# Tuning a nanobody against a HAD family hydrolase

Our target is a HAD family hydrolase from the Citrobacter freundii complex: MKTVVYDLDGTISKINTFKAWIIFSLLYSFVVLNIRDVIKIIELIVGRVLKKIDRVSFKENLLKMQNNNNWKRPGTYFANFIIPIFLRKDMMSHQNFDFRLLATAAPAIYVLPFFEKYGYFTDVICTDFDQYGVFCETLADIKAKAVLARLNNIEIDLFYTDHSDDIPLAKYSRKIILVHPTEDTINKFKLADINIPYELY

Our starting nanobody is: QVQLQESGGGLVQAGGSLRLSCAASGSLSDFLTLGWYRQAPGKEREFVAAIVSNGNLNYADSVKGRFTISRDNAKNTVYLQMNSLKPEDTAVYYCAVTYKDQPNYRYWGQGTQVTVSS

This is the structural model for those sequences.
């Protein structure tokens, strides 16, 4: 079984879609005159900028307040009309692979509609709340564990990523494609002592 | 939590056909993916076919043109029509689903044995 795995942000997407989602969420709340949501989003942004809440808490709190029916259509709109502007569509070229997995820390609220729009992917793993309502960010070791469980520990033939957070998953890949990586990312891959070949995109 | 019950497995001669069924305890519209996997003795579980909620059908290269996945939403059932069976298709076949609202969890049936004699 031939397997390819993709990260979303900075990989298939040229941009960080979650940062774009924050901006979109604020604008949407303003357009629909939901003043409570506008205030809540601004409070989260200010708290993050002033370093009063950390990155994970910010993400969890935003997604928790959006965990209702009012945010389904905005999530679908963002997936259908905003994300496609930033796609590297030429990267979705492995139709002959049996398994084409989208594995991302980006949240389900727009990742699931995106997955549903693009029939290229055979499966998706993304950040969401678990069956007990606990926030689970699919990043680093958590992403690696989830992907390996989904693949029944089959080795990944090709892995597209842009960031060192994916080193834990990259260790189970036969070939890695680093997508426009920073020098810091390249250095961290070298320090991780990965004996797996990588190419630059 | 969904319950999945596979049926339709059995013994068949090479070149024969079988149709597997997977009855779900809930609505198929709640699922992001509906798929079939198989595990031969001494081998790892491998992908066979899937229906994605976007309507796409995906097949492993080893079964393209021979197997057809389909669904009946009224019966909450997923099917795998297996034609031109080969001894290499001998495995335990598993139905698996992923919920739209729990995309990181895959739920498995108990499996049904398919044996293809030469």
């Amino acid at each position: 079984m031939k397997t390819v795995v993709y990260d979303l942000d900075g990989t298939i997407s040229k941009i960080n879609t979650f940062k774009a989602w924050i901006i979109f969420s604020l604008l949407y709340s303003f357009v629909v005159l939901n003043i409570r949501d506008v205030i809540k989003i601004i409070e989260l942004i200010v708290g993050r900028v002033l370093k009063k809440i950390d990155r994970v808490s910010f993400k969890e709190n935003l997604l928790k307040m959006q965990n209702n029916n009012n945010w389904k259509r905005p999530g679908t709109y963002f997936a259908n009309f905003i994300i496609p502007i930033f796609l590297r569509k030429d990267m979705m070229s492995h139709q002959n692979f049996d398994f084409r997995l989208l594995a991302t820390a980006a949240p389900a609220i727009y990742v699931l509609p995106f997955f549903e729009k693009y029939g290229y992917f055979t499966d998706v793993i993304c950040t969401d709340f678990d069956q007990y309502g606990v926030f689970c960010e699919t990043l680093a070791d958590i992403k690696a564990k989830a992907v390996l469980a989904r693949l029944n520990n089959i080795e990944i033939d090709l892995f597209y990523t842009d960031h060192s957070d994916d080193i834990p998953l990259a260790k189970y890949s036969r070939k890695i494609i680093l997508v426009h990586p920073t020098e810091d990312t390249i250095n961290k891959f070298k320090l991780a002592d990965i004996n797996i070949p990588y190419e630059l995109y | 939590q969904v319950q999945l019950q596979e049926s339709g497995g059995g013994l068949v001669q090479a070149g024969g056909s079988l149709r597997l069924s997977c009855a779900a305890s809930g609505s198929l519209s709640d699922f992001l993916t509906l798929g079939w996997y198989r595990q031969a003795p001494g081998k790892e579980r491998e992908f066979v076919a899937a229906i994605v909620s976007n309507g796409n059908l995906n097949y492993a290269d080893s079964v393209k043109g021979r197997f057809t996945i389909s669904r009946d939403n009224a019966k909450n059932t997923v099917y795998l029509q297996m034609n031109s069976l080969k001894p290499e298709d001998t495995a335990v076949y598993y139905c698996a689903v992923t919920y739209k609202d729990q995309p990181n969890y895959r739920y498995w049936g108990q499996g049904t044995q398919v044996t293809v004699s030469s």

Let's begin with the site, numbering each chain sequentially rather than by an antibody scheme. A target helix presents L112, F115 and E116 to the nanobody's CDR1 and CDR2. CDR2 also reaches the target loop carrying G119 and T122, while CDR3 meets target D123, C126 and R150.

Every structure and outcome here comes from computed models, not from measurement. Each variant is built on the best design so far, the incumbent, and compared with it.

## 1. N58G/N104S

Incorporating N58G/N104S is predicted to reduce affinity sharply. In the starting design, N58 in CDR2 rests against target T122, and N104 in CDR3 hydrogen-bonds to the backbone of target C126. The variant has no reliable binding pose. Shorter side chains may fail to reach those partners, but we can't separate the two mutations.

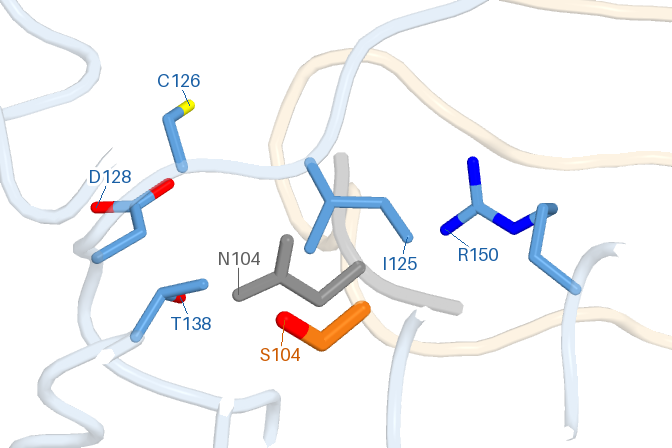
N104S near target C126 and R150, with the old side chain gray, the new one orange and target residues blue. Dashes in these pictures mark polar contacts in a single prediction; a bond that most other predictions lack is treated as absent in the text.

## 2. T98R

So here's the deal with the T98R variant: it is predicted to bind far worse. T98 in CDR3 only grazes target R150, and with arginine the complex can't be modelled with confidence. A long, positive side chain beside another arginine plausibly brings both crowding and repulsion.

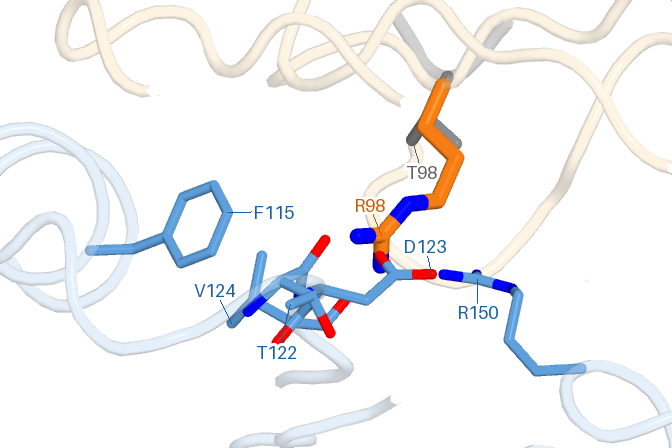
T98R laid onto the earlier design's pose, near target D123 and R150.

## 3. L32H/R106D

L32H/R106D is worth a look, because it greatly impairs predicted binding. L32 in CDR1 nestles against target L112, F115, E116 and V124, while R106 in CDR3 forms a salt bridge with target D123. No convincing pose survives. Histidine brings polarity to a largely hydrophobic patch, and aspartate would face a like charge, so either could be responsible.

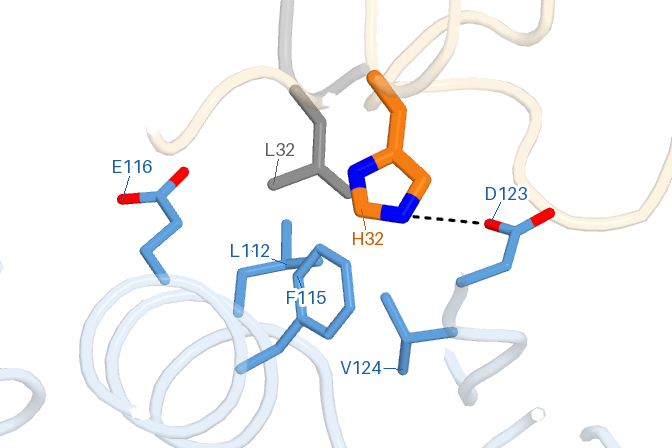
L32H beside target L112, F115, E116 and V124.

## 4. V52I/N58Y

Owing to V52I/N58Y, the modelled complex strengthens greatly, and we carry both CDR2 mutations forward. I52 keeps valine's contact with target F115 and offers it an extra carbon. Y58 still leans on target T122 and adds a hydrogen bond to the backbone of target G119.

Elsewhere, framework F47 picks up target F99, while binder L32 and N56 lose their packing against target L112 and G119, respectively. Fuller packing and tyrosine's reach may both help, though neither mutation is tested alone.

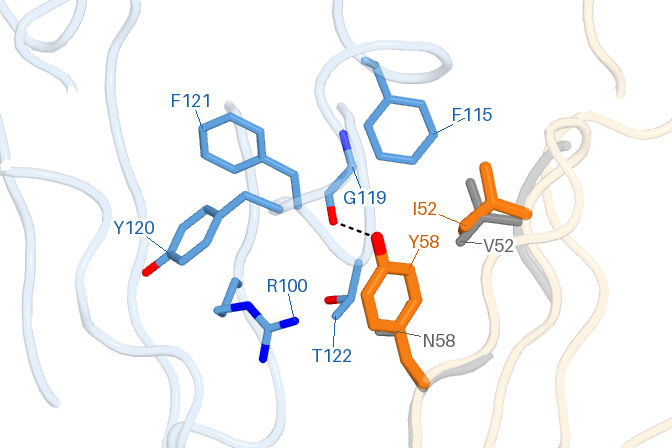
V52I/N58Y with target F115, G119 and T122.

## 5. L32I/S53T

In the event of L32I/S53T, affinity is expected to decrease steeply. Binder L32 now touches target F115 and E116, and S53 in CDR2 hydrogen-bonds to that same glutamate. The variant finds no dependable pose. Both mutations preserve the chemistry but add a branch next to the backbone, which suggests that shape matters at one position or both.

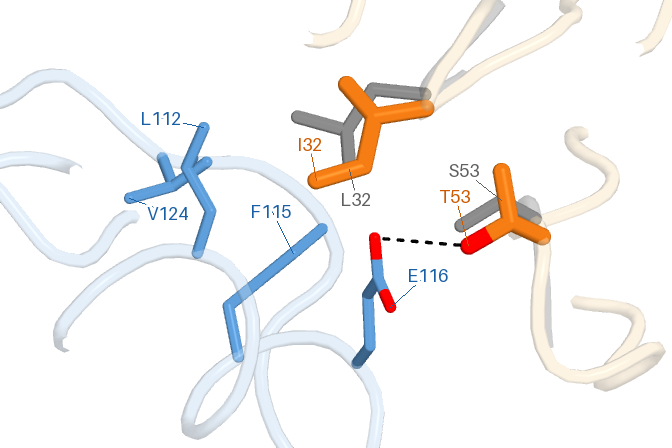
L32I/S53T near target L112, F115 and E116.

## 6. T33K/P103K

With T33K/P103K, predicted binding weakens severely. T33 in CDR1 contacts target F115. P103 in CDR3 fits against target L112, C126 and D128, and its backbone hydrogen-bonds to target R150. With two lysines, the nanobody's placement becomes uncertain. The cost could come from burying a charge or from losing proline's rigidity.

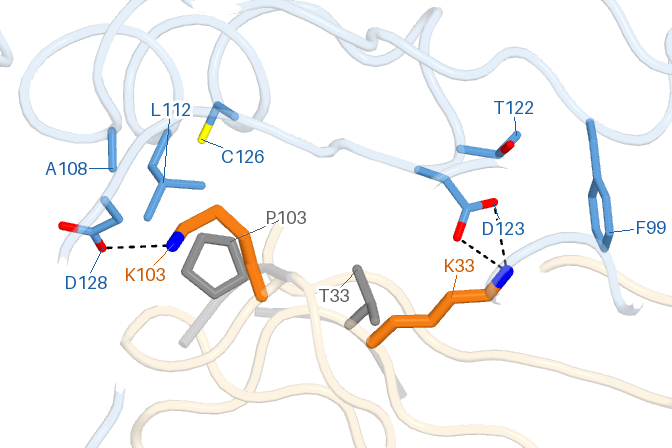
T33K/P103K near target L112, D123, C126 and D128.

## 7. I52W

Incorporating I52W is predicted to cut affinity substantially. Binder I52 sits against target F115, and tryptophan leaves no trustworthy pose. An aromatic ring can be a good partner for phenylalanine, but there probably isn't room for one here.

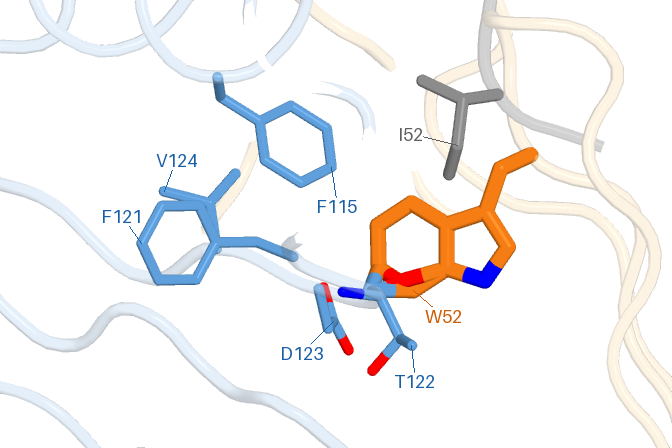
I52W beside target F115, F121 and T122.

## 8. Y58V/N104S

Here's the deal with Y58V/N104S: in the model, it binds much worse. Binder Y58 and N104 hydrogen-bond to the target backbone at G119 and C126, respectively, and the variant has no settled pose. Valine's side chain can't make such a bond, and serine's may be too short. Again, we can't divide the blame.

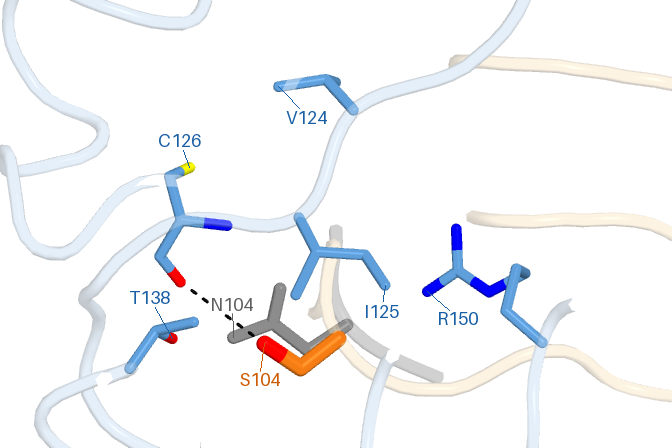
N104S near target I125, C126 and R150.

## 9. T33S/Y107F

T33S/Y107F is worth a look, because it hardly moves predicted binding, so the incumbent stays. S33 gives up threonine's contact with target F115. Y107 in CDR3 only brushes target Q131, and F107 has no consistent partner.

Meanwhile, binder L32 trades target E116 for L112, and K100 in CDR3 gains a salt bridge to target E116. These gains and losses may roughly cancel.

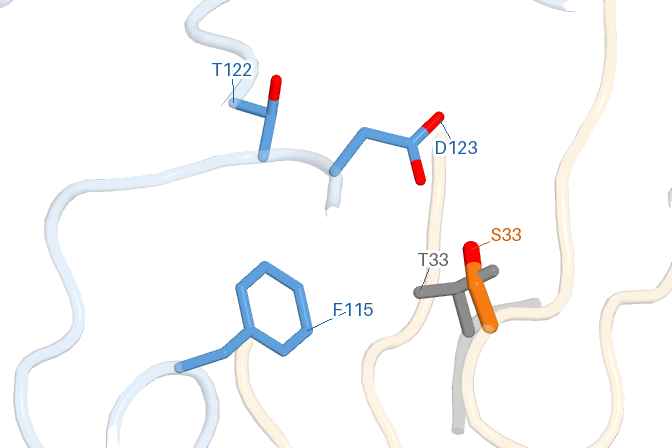
T33S near target F115, T122 and D123.

## 10. N54H

Owing to N54H, the computed complex becomes much stronger, and this CDR2 mutation joins the incumbent. N54 lies against target E116 and hydrogen-bonds to its backbone. H54 keeps the contact but loses the bond. Binder L32 regains target L112, and binder K100 forms a salt bridge with target E116.

Notice that those same gains accompany T33S/Y107F with no net benefit, so the contacts don't fully explain this result. Perhaps the flat ring fits the helix surface better.

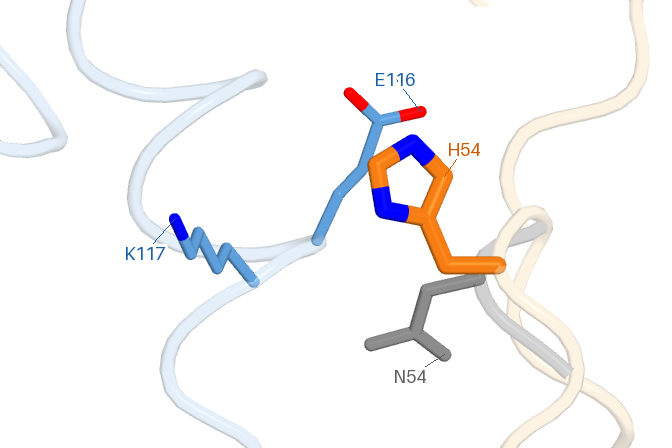
N54H beside target E116 and K117.

## 11. Y58T

In the event of Y58T, we expect affinity to fall a long way. Binder Y58 both touches target T122 and bonds to the backbone of target G119. Threonine gives no credible pose. It has a hydroxyl too, but presumably holds it too close to its own backbone to do tyrosine's job.

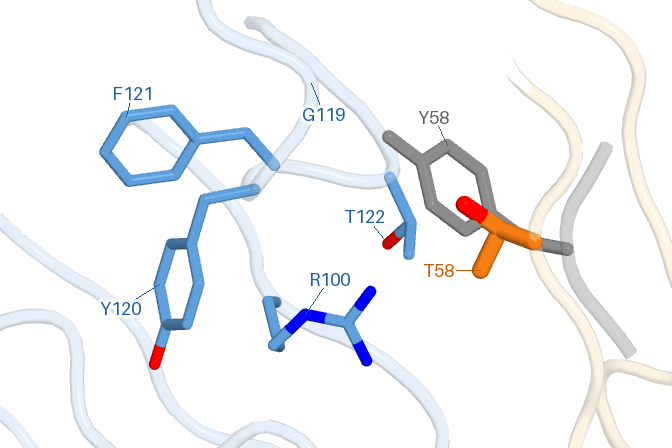
Y58T near target G119 and T122.

## 12. N104Y

With N104Y, modelled binding weakens drastically. Binder N104 hydrogen-bonds to the backbone of target C126, and tyrosine leaves the pose unresolved. This time the position changes alone, and the result suggests that a compact amide fits against the target's main chain in a way a large ring cannot.

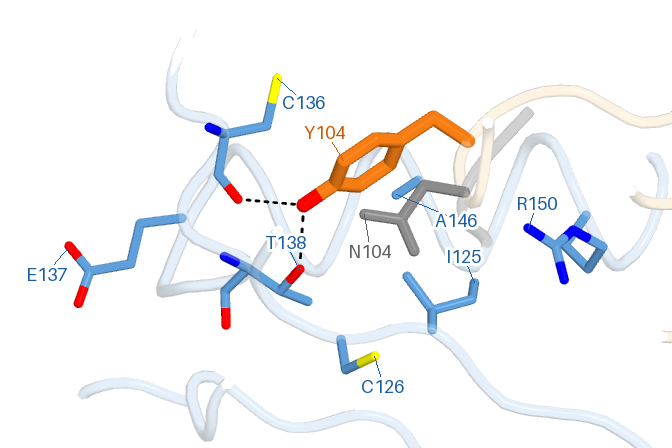
N104Y among target I125, C126, T138 and R150.

## 13. Y58R

Incorporating Y58R lowers predicted affinity by a wide margin. Here we have a pose to inspect. Arginine preserves both the hydrogen bond to target G119 and the contact with target T122, but it puts a positive charge near target R100. Framework F47 and A60 also lose touch with target D98. Repulsion is a likely culprit, so look at a side chain's neighbours as well as its partners.

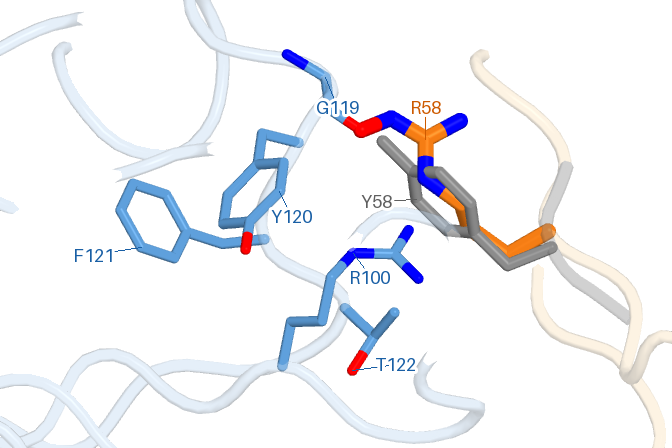
Y58R with target R100, G119 and T122.

## 14. S53W

So here's the deal with S53W: its computed binding is far poorer. Binder S53 hydrogen-bonds to target E116, and the tryptophan variant can't be placed reliably. A small hydroxyl suits a nearby carboxylate, and the bulky replacement probably disrupts that pairing.

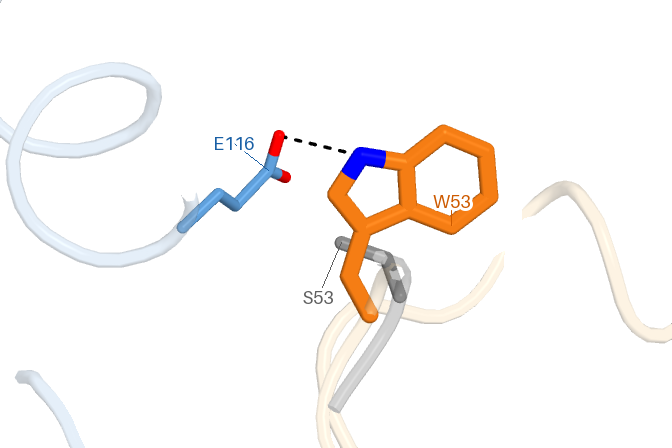
S53W beside target E116.

## 15. T33I

T33I is worth a look, because it improves predicted binding, and we carry it forward. Binder T33 touches target F115, whereas I33 touches both F115 and target D123. Replacing a hydroxyl with an ethyl group seems to fill the space beside the phenylalanine more completely.

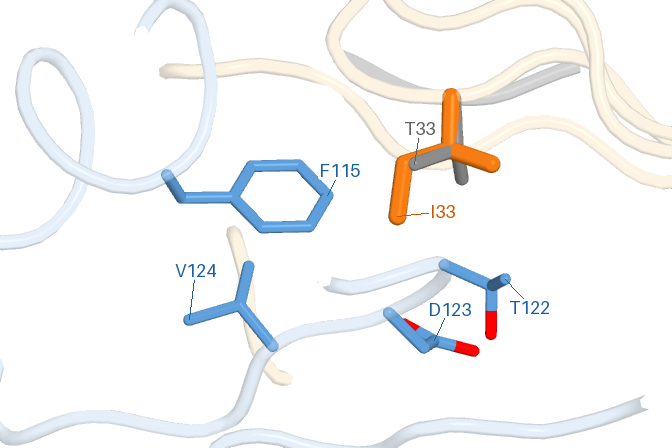
T33I with target F115 and D123.

## 16. I52F

Owing to I52F, the modelled complex weakens greatly. Binder I52 rests on target F115, but phenylalanine, like tryptophan before it, yields no well-defined pose. Valine and isoleucine both fit, so this position appears to want a compact aliphatic side chain.

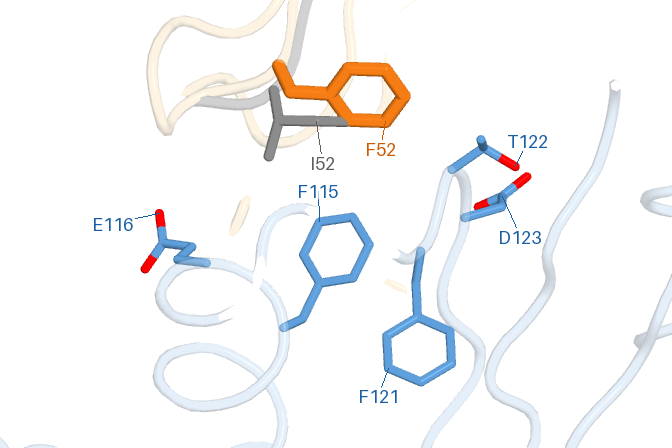
I52F near target F115, E116 and F121.

## 17. I33G

In the event of I33G, affinity is expected to drop sharply. Glycine removes the binder side chain that meets target F115 and D123, and no clear pose remains. Serine is tolerated here in T33S/Y107F without a lasting contact, so lost packing may be only part of the story. Glycine could also loosen CDR1.

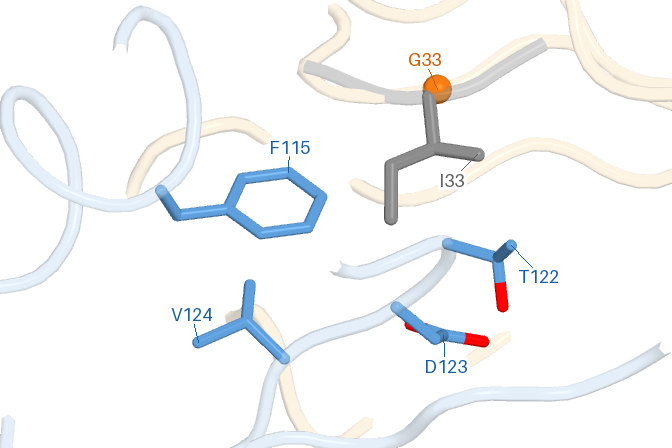
I33G laid onto the earlier design's pose, near target F115 and D123.

## 18. Y58I/Y105F

With Y58I/Y105F, predicted binding is much weaker. Binder I58 still touches target T122 but loses the hydrogen bond to target G119. In CDR3, residue 105 just skims target R150 either way. Framework R45, E46 and F47 also lose contact with target N152, M1 and D98, respectively. The lost bond fits the other results at position 58, though Y105F may contribute.

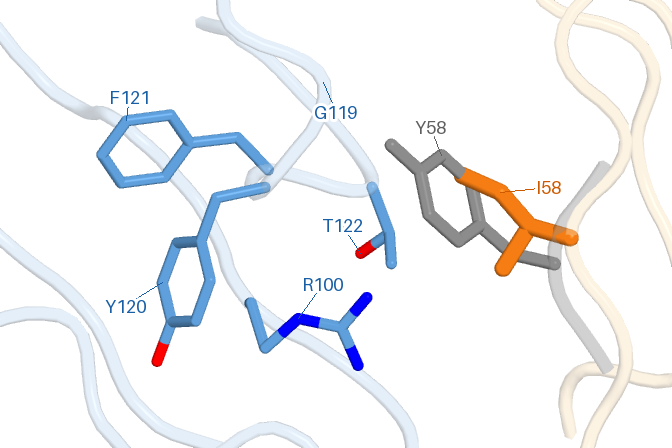
Y58I near target R100, G119 and T122.

## What this target wants

Our best design carries T33I/V52I/N54H/N58Y. It has a confidently modelled interface and is predicted to bind far better than the start.

Here is its sequence: QVQLQESGGGLVQAGGSLRLSCAASGSLSDFLILGWYRQAPGKEREFVAAIISHGNLYYADSVKGRFTISRDNAKNTVYLQMNSLKPEDTAVYYCAVTYKDQPNYRYWGQGTQVTVSS

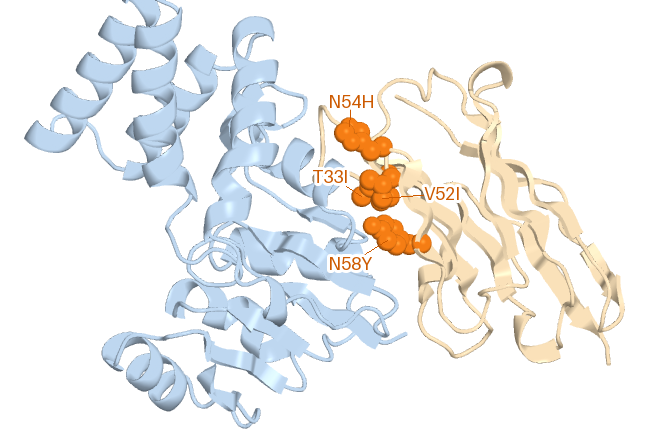
The whole final complex, with the target pale blue, the binder pale orange and the side chains that differ from the start as orange spheres.

So what should you take away? Around target F115, the predictions favor aliphatic side chains: leucine at binder position 32 and isoleucine at 33 and 52. At target E116, they favor a small hydrogen-bond donor, binder S53, alongside the ring of H54 and a salt bridge from K100.

They also favor side chains that reach the target's backbone, with binder Y58 bonding to target G119 and binder N104 to target C126. In CDR3, the best model retains the snug fit of P103 and the salt bridge from R106 to target D123, although neither is tested alone.

As for what to avoid in the binder, the predictions argue against large aromatics at 52, 53 and 104, glycine at 33, and short side chains at 58. They also disfavor arginine at 58 or 98, where the target already has a positive charge close by.